Interviewer: Which surface of the target does this minibinder cover?

Designer: A mostly helical patch with neighbouring loops, where tyrosines lie among charged and small polar side chains. The target is ZntR, a helix-turn-helix transcriptional regulator from Gammaproteobacteria.

Interviewer: The target's sequence is: MRIGELCVKTGLSKETVRYYERQGLLEKIPQPNRSNNYKVYSAVDLQRLKMIKHAKMLGFTLAEISDVLAVWVDDKFTAEQKQSALRRKLQQLEEKEAALTELRSRLVNALEKVGQPCVDEF

The 79-residue binder starts as: GLREVFERLLRDSRAARDFDALYRVLRRAARELDRRVPPSSPAGRRARREFSREAKLHLALQGVDDAKEADDTVEDALQ

How do they meet?

Designer: Every structure and binding outcome here is a computed prediction, not a measurement. From the binder's second helix, Phe19 and Tyr23 lie against target Tyr19, while Asp20 hydrogen-bonds to target Ser13 and Thr16. From its fourth helix, Thr73 also meets target Tyr19, and Glu69 and Asp76 form salt bridges with target Lys56 and Arg22, respectively. In a binder loop, Asp65 pairs with target Lys96.

Interviewer: Does mutating the binder's aspartate 20 to serine, arginine 24 to glutamate, valine 64 to glutamine and threonine 73 to leucine impair binding?

Designer: Yes, predicted binding is severely impaired, with no reliable placement of the binder. Originally, Asp20 and Arg24 meet target Ser13, Thr73 bonds to target Tyr19, and Val64 grazes target Lys56. Serine may be too short to replace Asp20's hydrogen bonds, but no single mutation can be blamed.

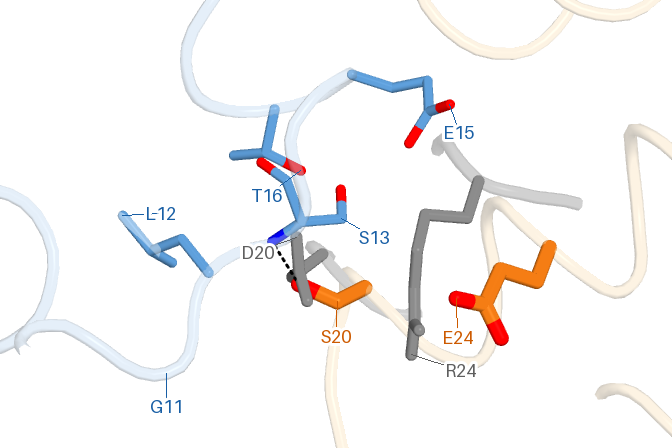
Aspartate 20 to serine and arginine 24 to glutamate near target Ser13, Glu15 and Thr16, with old side chains gray, new ones orange and target residues blue. Dashes in these pictures mark polar contacts in a single prediction; the text follows the consensus of the predictions, so the two can differ.

Interviewer: What's the binding outcome of glutamate 4 to arginine with aspartate 65 to serine?

Designer: A predicted reduction. Position 4, in the first helix, has no stable target contact either way. Ser65 only brushes target Lys96, giving up the salt bridge, and binder Tyr23 loses its packing against target Thr16. The missing charge pair is a plausible cause.

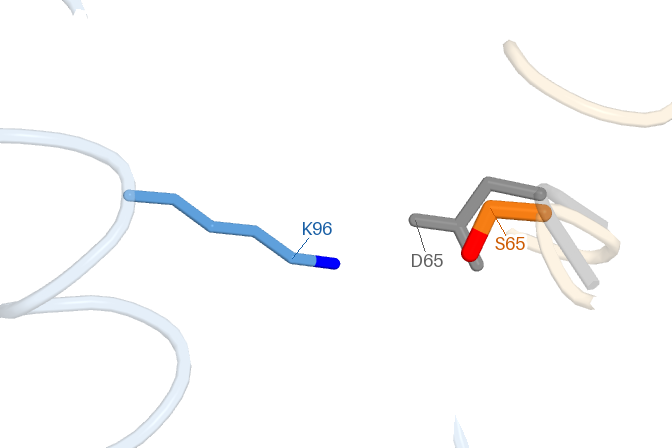
Aspartate 65 to serine beside target Lys96.

Interviewer: Does tyrosine 23 to tryptophan with aspartate 76 to proline disrupt association?

Designer: Yes, modelled association is badly disrupted, and no convincing complex forms. Both original residues engage target Tyr19 and Arg22. Tryptophan lacks the hydroxyl and adds bulk, while proline removes the charge and may distort the fourth helix.

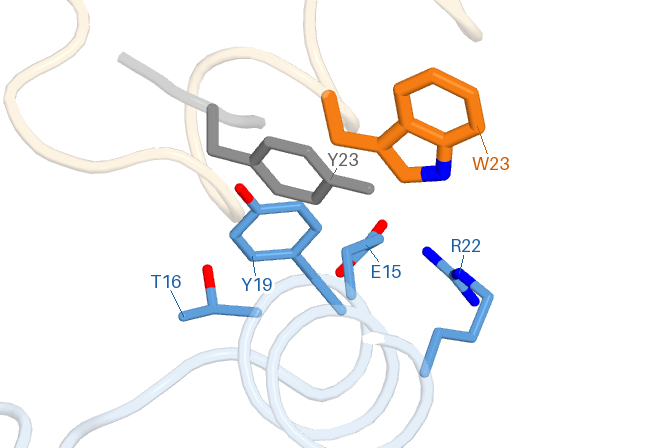
Tyrosine 23 to tryptophan, laid onto the earlier pose near target Tyr19 and Arg22.

Interviewer: Rate this mutant: phenylalanine 19 to leucine, tyrosine 23 to lysine, arginine 24 to threonine and glutamate 69 to isoleucine.

Designer: Very harmful, the prediction suggests, and its position on the target is uncertain. It removes two rings from target Tyr19, the arginine beside target Ser13, and the carboxylate that holds target Lys56 and the backbone of Leu62. Their contributions can't be separated.

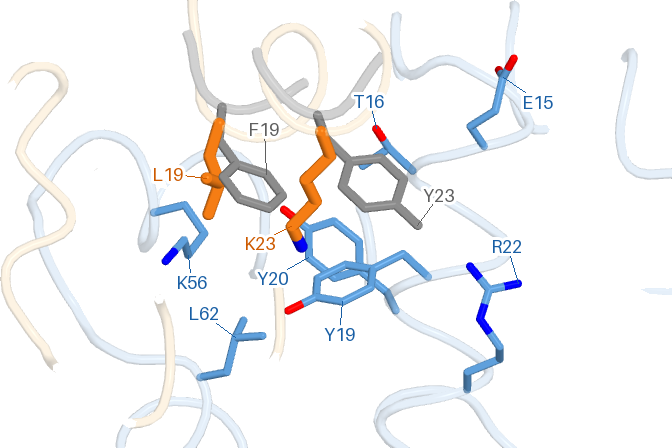
Tyrosine 23 to lysine and phenylalanine 19 to leucine, overlaid on the earlier pose near target Tyr19, Tyr20 and Arg22.

Interviewer: What do tyrosine 23 to serine and threonine 73 to isoleucine do to the strength of the complex?

Designer: They are predicted to weaken it greatly, leaving no dependable arrangement. Both original residues touch target Tyr19. Serine probably cannot cover the surface a ring does, though the isoleucine may also matter.

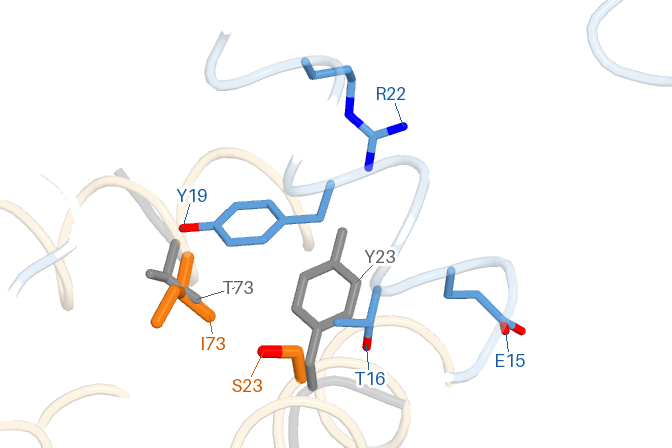
Tyrosine 23 to serine and threonine 73 to isoleucine, overlaid on the earlier pose near target Thr16, Tyr19 and Arg22.

Interviewer: Does aspartate 66 to serine with threonine 73 to tyrosine impair binding?

Designer: Yes, computed binding falls sharply, and the new contacts can't be trusted. Loop residue Asp66 only skims target Thr61, whereas Thr73 sits against target Tyr19. A large ring might crowd that spot.

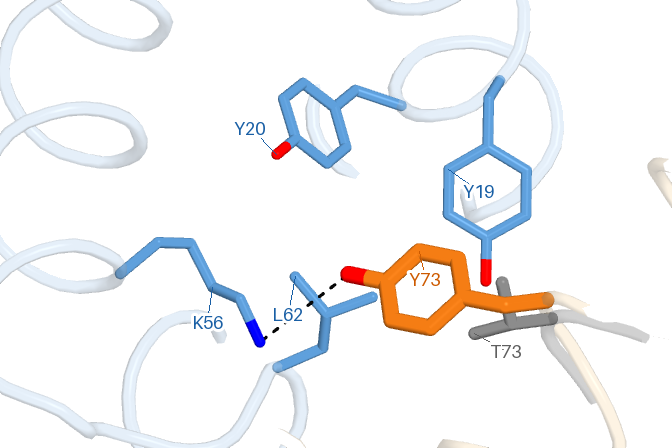
Threonine 73 to tyrosine with target Tyr19, Tyr20, Lys56 and Leu62.

Interviewer: What's the outcome of aspartate 34 to lysine with threonine 73 to valine?

Designer: A predicted improvement, so this replaces the start as the best design so far. Valine, shaped much like threonine, keeps the packing on target Tyr19 without the hydrogen bond. Position 34, in the second helix, has no lasting target contact, and binder Asp20 stops packing against target Thr16. A small nonpolar group may suit the target's ring, but either mutation could be responsible.

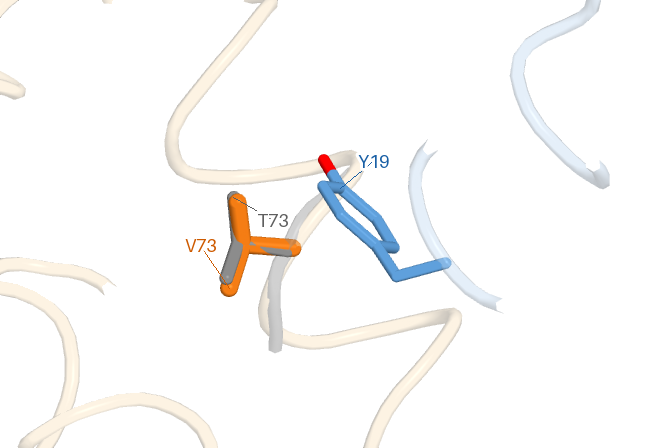
Threonine 73 to valine beside target Tyr19.

Interviewer: Does arginine 27 to lysine disrupt association?

Designer: No, predicted association is about the same, and the mutation isn't kept. This second-helix lysine gains packing against target Glu15, but remains a positive charge near target Arg22.

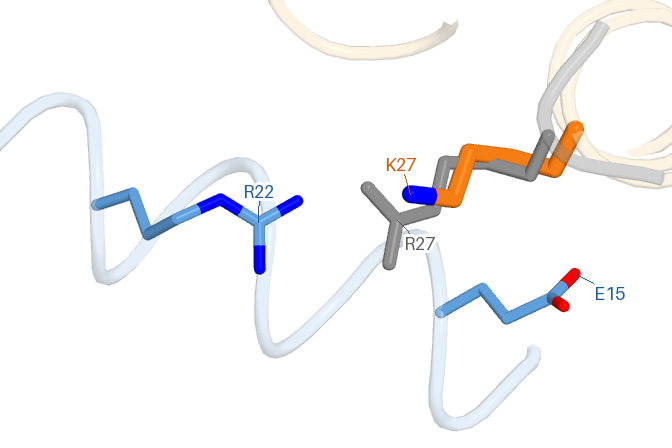
Arginine 27 to lysine with target Glu15 and Arg22.

Interviewer: Rate aspartate 65 to serine on its own.

Designer: Harmful, by prediction. The salt bridge to target Lys96 disappears and the serine finds no steady partner, which suggests the cost is an unreplaced loop contact.

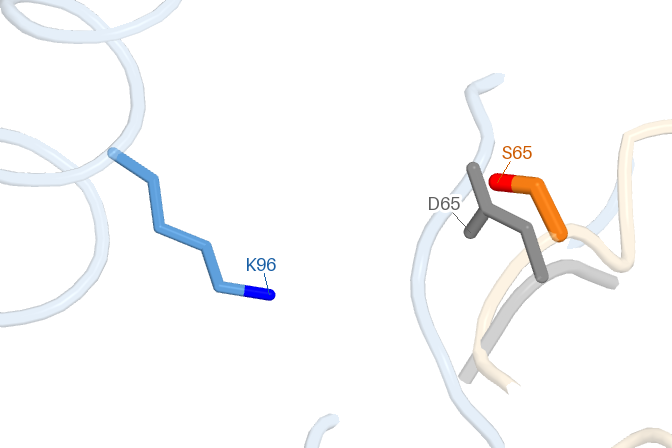
Aspartate 65 to serine near target Lys96.

Interviewer: What does phenylalanine 19 to valine do to the complex?

Designer: It greatly weakens the modelled complex, leaving no credible fit. In the best design so far, the ring lies against target Thr16, Tyr19 and Tyr20. Valine is also nonpolar, but probably too short to span them, and it is less suited to a helix.

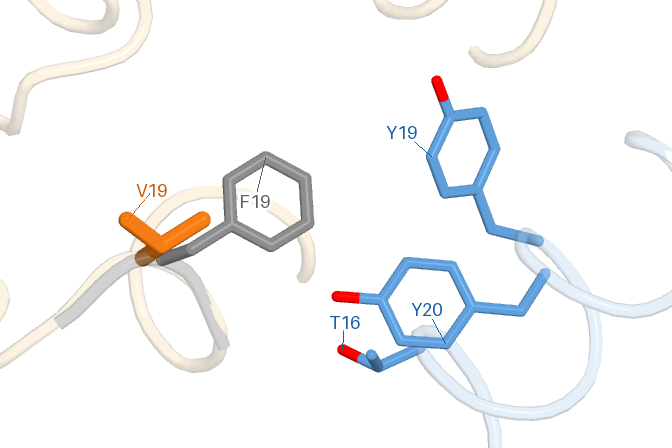
Phenylalanine 19 to valine with target Thr16, Tyr19 and Tyr20.

Interviewer: Does leucine 10 to alanine impair binding?

Designer: No, it improves predicted binding and joins Lys34 and Val73 in the best design so far. Neither side chain at this first-helix position steadily touches the target, so the contacts don't explain the gain.

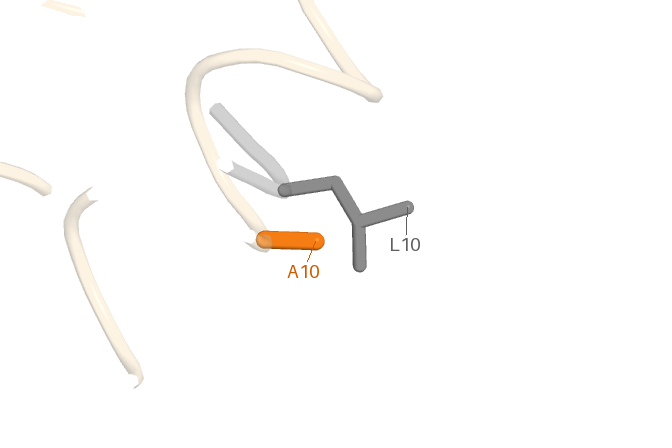
Leucine 10 to alanine, with no target residue close enough to draw.

Interviewer: What's the outcome of arginine 3 to alanine?

Designer: No meaningful shift is predicted, so Arg3 stays. This first-helix position lacks a stable target contact before and after. Binder Glu69 loses packing against target Thr61, apparently at little cost.

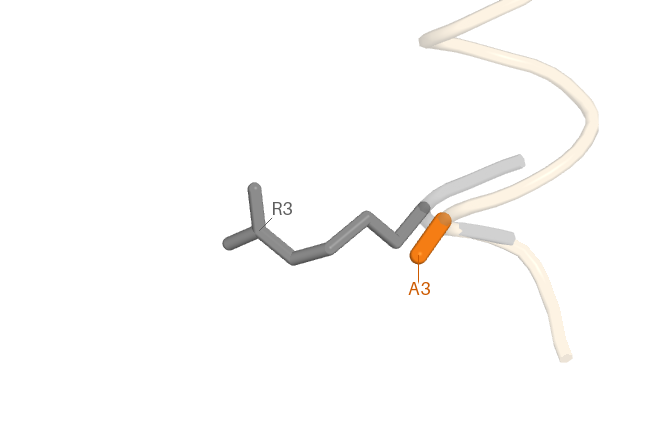
Arginine 3 to alanine, with no target residue nearby.

Interviewer: With Ala10 in the binder, does aspartate 65 to serine disrupt association?

Designer: Yes, predicted association is strongly disrupted. Serine now hydrogen-bonds to target Lys96 in place of the salt bridge. A neutral hydroxyl may be a poorer partner for that lysine, though this hardly explains the size of the drop.

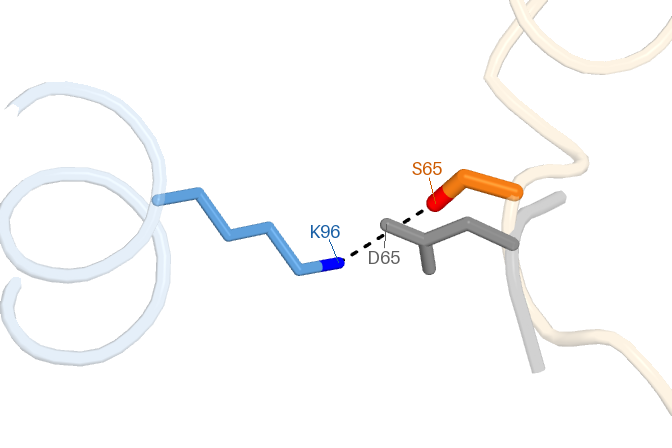
Aspartate 65 to serine with target Lys96.

Interviewer: Rate glycine 63 to methionine.

Designer: Very harmful in the prediction, with no settled binding position. Gly63 makes only glancing contact with target Gly59. The binder's loop may need glycine's backbone freedom, or lack room for a long side chain.

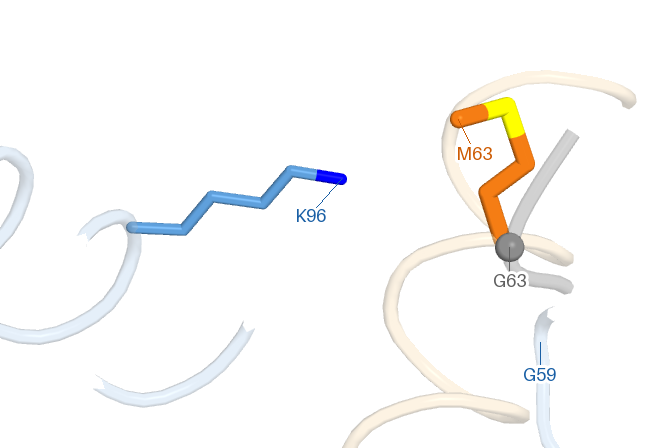
Glycine 63 to methionine, laid onto the earlier pose near target Gly59 and Lys96.

Interviewer: What does tyrosine 23 to threonine do to the complex?

Designer: It is predicted to weaken it severely, leaving the docking uncertain. Tyrosine rests on target Glu15, Thr16 and Tyr19 and hydrogen-bonds to target Arg22. Threonine has a hydroxyl too, but presumably lacks the reach and the broad face.

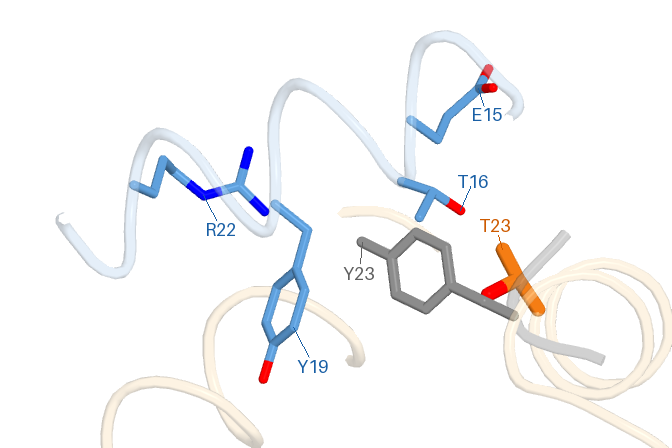
Tyrosine 23 to threonine, overlaid on the earlier pose with target Glu15, Thr16, Tyr19 and Arg22.

Interviewer: Do valine 5 to phenylalanine, alanine 60 to arginine, aspartate 65 to alanine and lysine 68 to alanine impair binding?

Designer: Yes, predicted binding is impaired. Positions 5, 60 and 68, in the first, third and fourth helices, make no steady target contact. Ala65 loses the bridge to target Lys96 and just grazes target Lys56, and binder Glu69 comes off target Thr61. Target Lys56 gains packing from binder Phe19 and a hydrogen bond from the Val64 backbone, while binder Val73 regains packing on target Tyr19. Those gains apparently don't compensate.

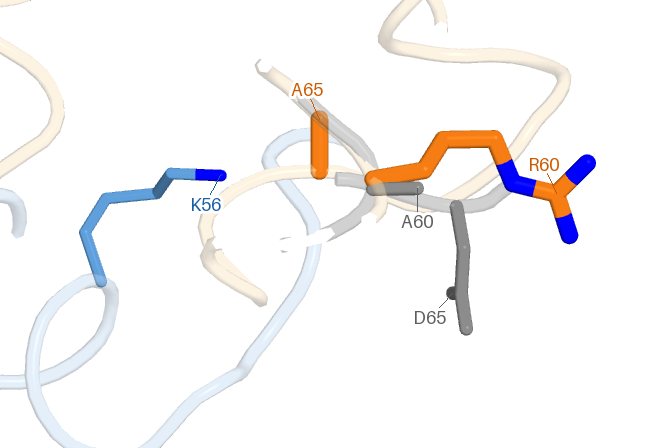
Aspartate 65 to alanine and alanine 60 to arginine with target Lys56, the old binder laid onto the new pose.

Interviewer: What's the outcome of tyrosine 23 to leucine?

Designer: A large predicted reduction, with no trustworthy structure for the complex. Leucine offers neither a flat ring for target Tyr19 nor a hydroxyl for target Arg22, so nonpolar bulk alone seems insufficient.

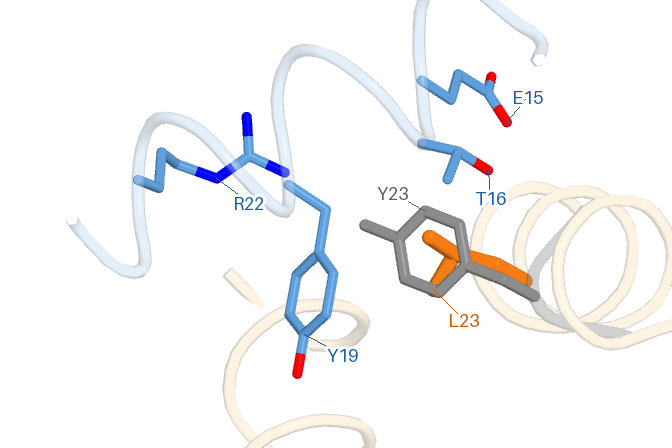
Tyrosine 23 to leucine, laid onto the earlier pose near target Tyr19 and Arg22.

Interviewer: Does aspartate 76 to histidine disrupt association?

Designer: Yes, computed association is heavily disrupted. Histidine lies against target Tyr19 and Arg22, but the salt bridge is gone. Binder Tyr23 also loses packing on target Thr16, and binder Arg27 is no longer near target Arg22. Packing seems a poor substitute for the negative charge here.

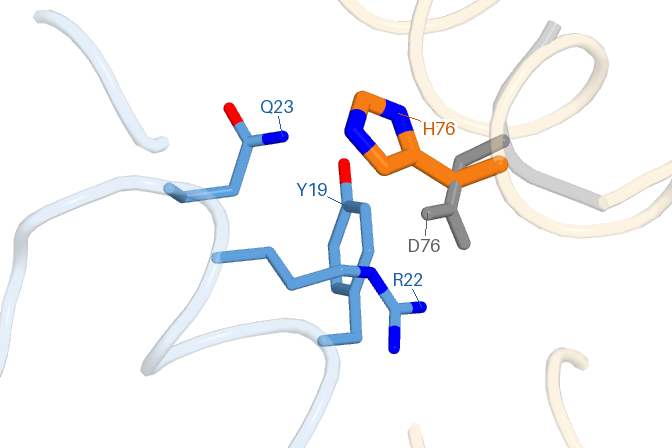
Aspartate 76 to histidine with target Tyr19, Arg22 and Gln23.

Interviewer: Rate glutamate 7 to arginine, arginine 27 to lysine, valine 64 to glycine and aspartate 65 to serine together.

Designer: Beneficial, by prediction, and all four are kept. The loop trades its bridge to target Lys96 for hydrogen bonds to target Lys56, from Ser65 and the Gly64 backbone. Binder Phe19 gains packing on that same Lys56, and Lys27 on target Glu15, while binder Glu69 leaves target Thr61. Position 7, in the first helix, has no steady target contact. Glycine may let the loop adjust so that serine, unfavorable before, finds a new partner, but no mutant isolates that effect.

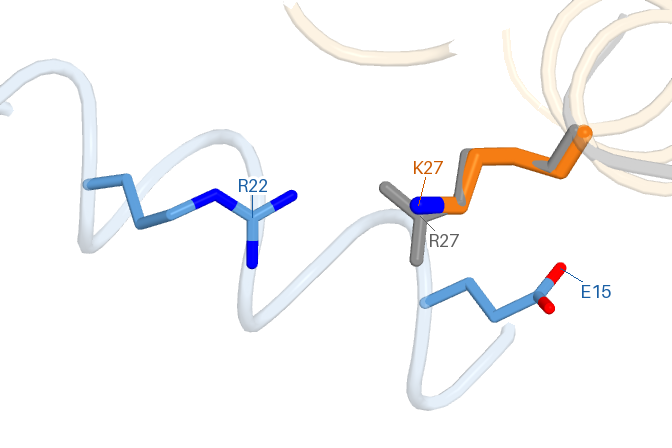
Arginine 27 to lysine beside target Glu15 and Arg22.

Interviewer: Which design is best overall?

Designer: That one, which is predicted to bind far better than the start. It carries Arg7, Ala10, Lys27, Lys34, Gly64, Ser65 and Val73.

Its sequence is: GLREVFRRLARDSRAARDFDALYRVLKRAARELKRRVPPSSPAGRRARREFSREAKLHLALQGGSDAKEADDVVEDALQ

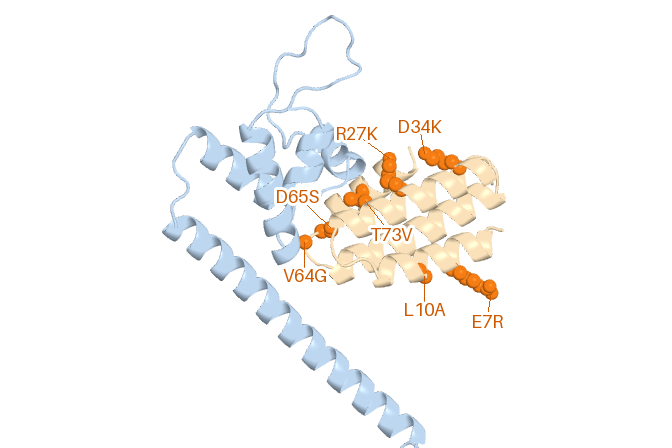
The whole final complex, with the target pale blue, the binder pale orange and side chains that differ from the start as orange spheres.

Interviewer: So what does this target want from a binder?

Designer: The predictions favor aromatic rings around target Tyr19, bordered by acidic side chains. Single mutations make the clearest case for binder Phe19, for Tyr23 with its hydrogen bond to target Arg22, and for Asp76, which pairs with that arginine. Binder Asp20 bonds to target Ser13 and Thr16, and binder Glu69 to target Lys56 and Leu62, though neither is mutated alone.

In the binder's loop, they favor glycine at 63 and a partner for a target lysine: either Asp65 for Lys96, or Gly64 with Ser65 for Lys56. At binder position 73, compact valine or threonine fits, while larger residues appear only in combinations that fare badly. They argue against replacing either ring with a smaller side chain, removing the charge at 76, adding bulk at 63, or giving up Asp65 with the rest of its loop unchanged.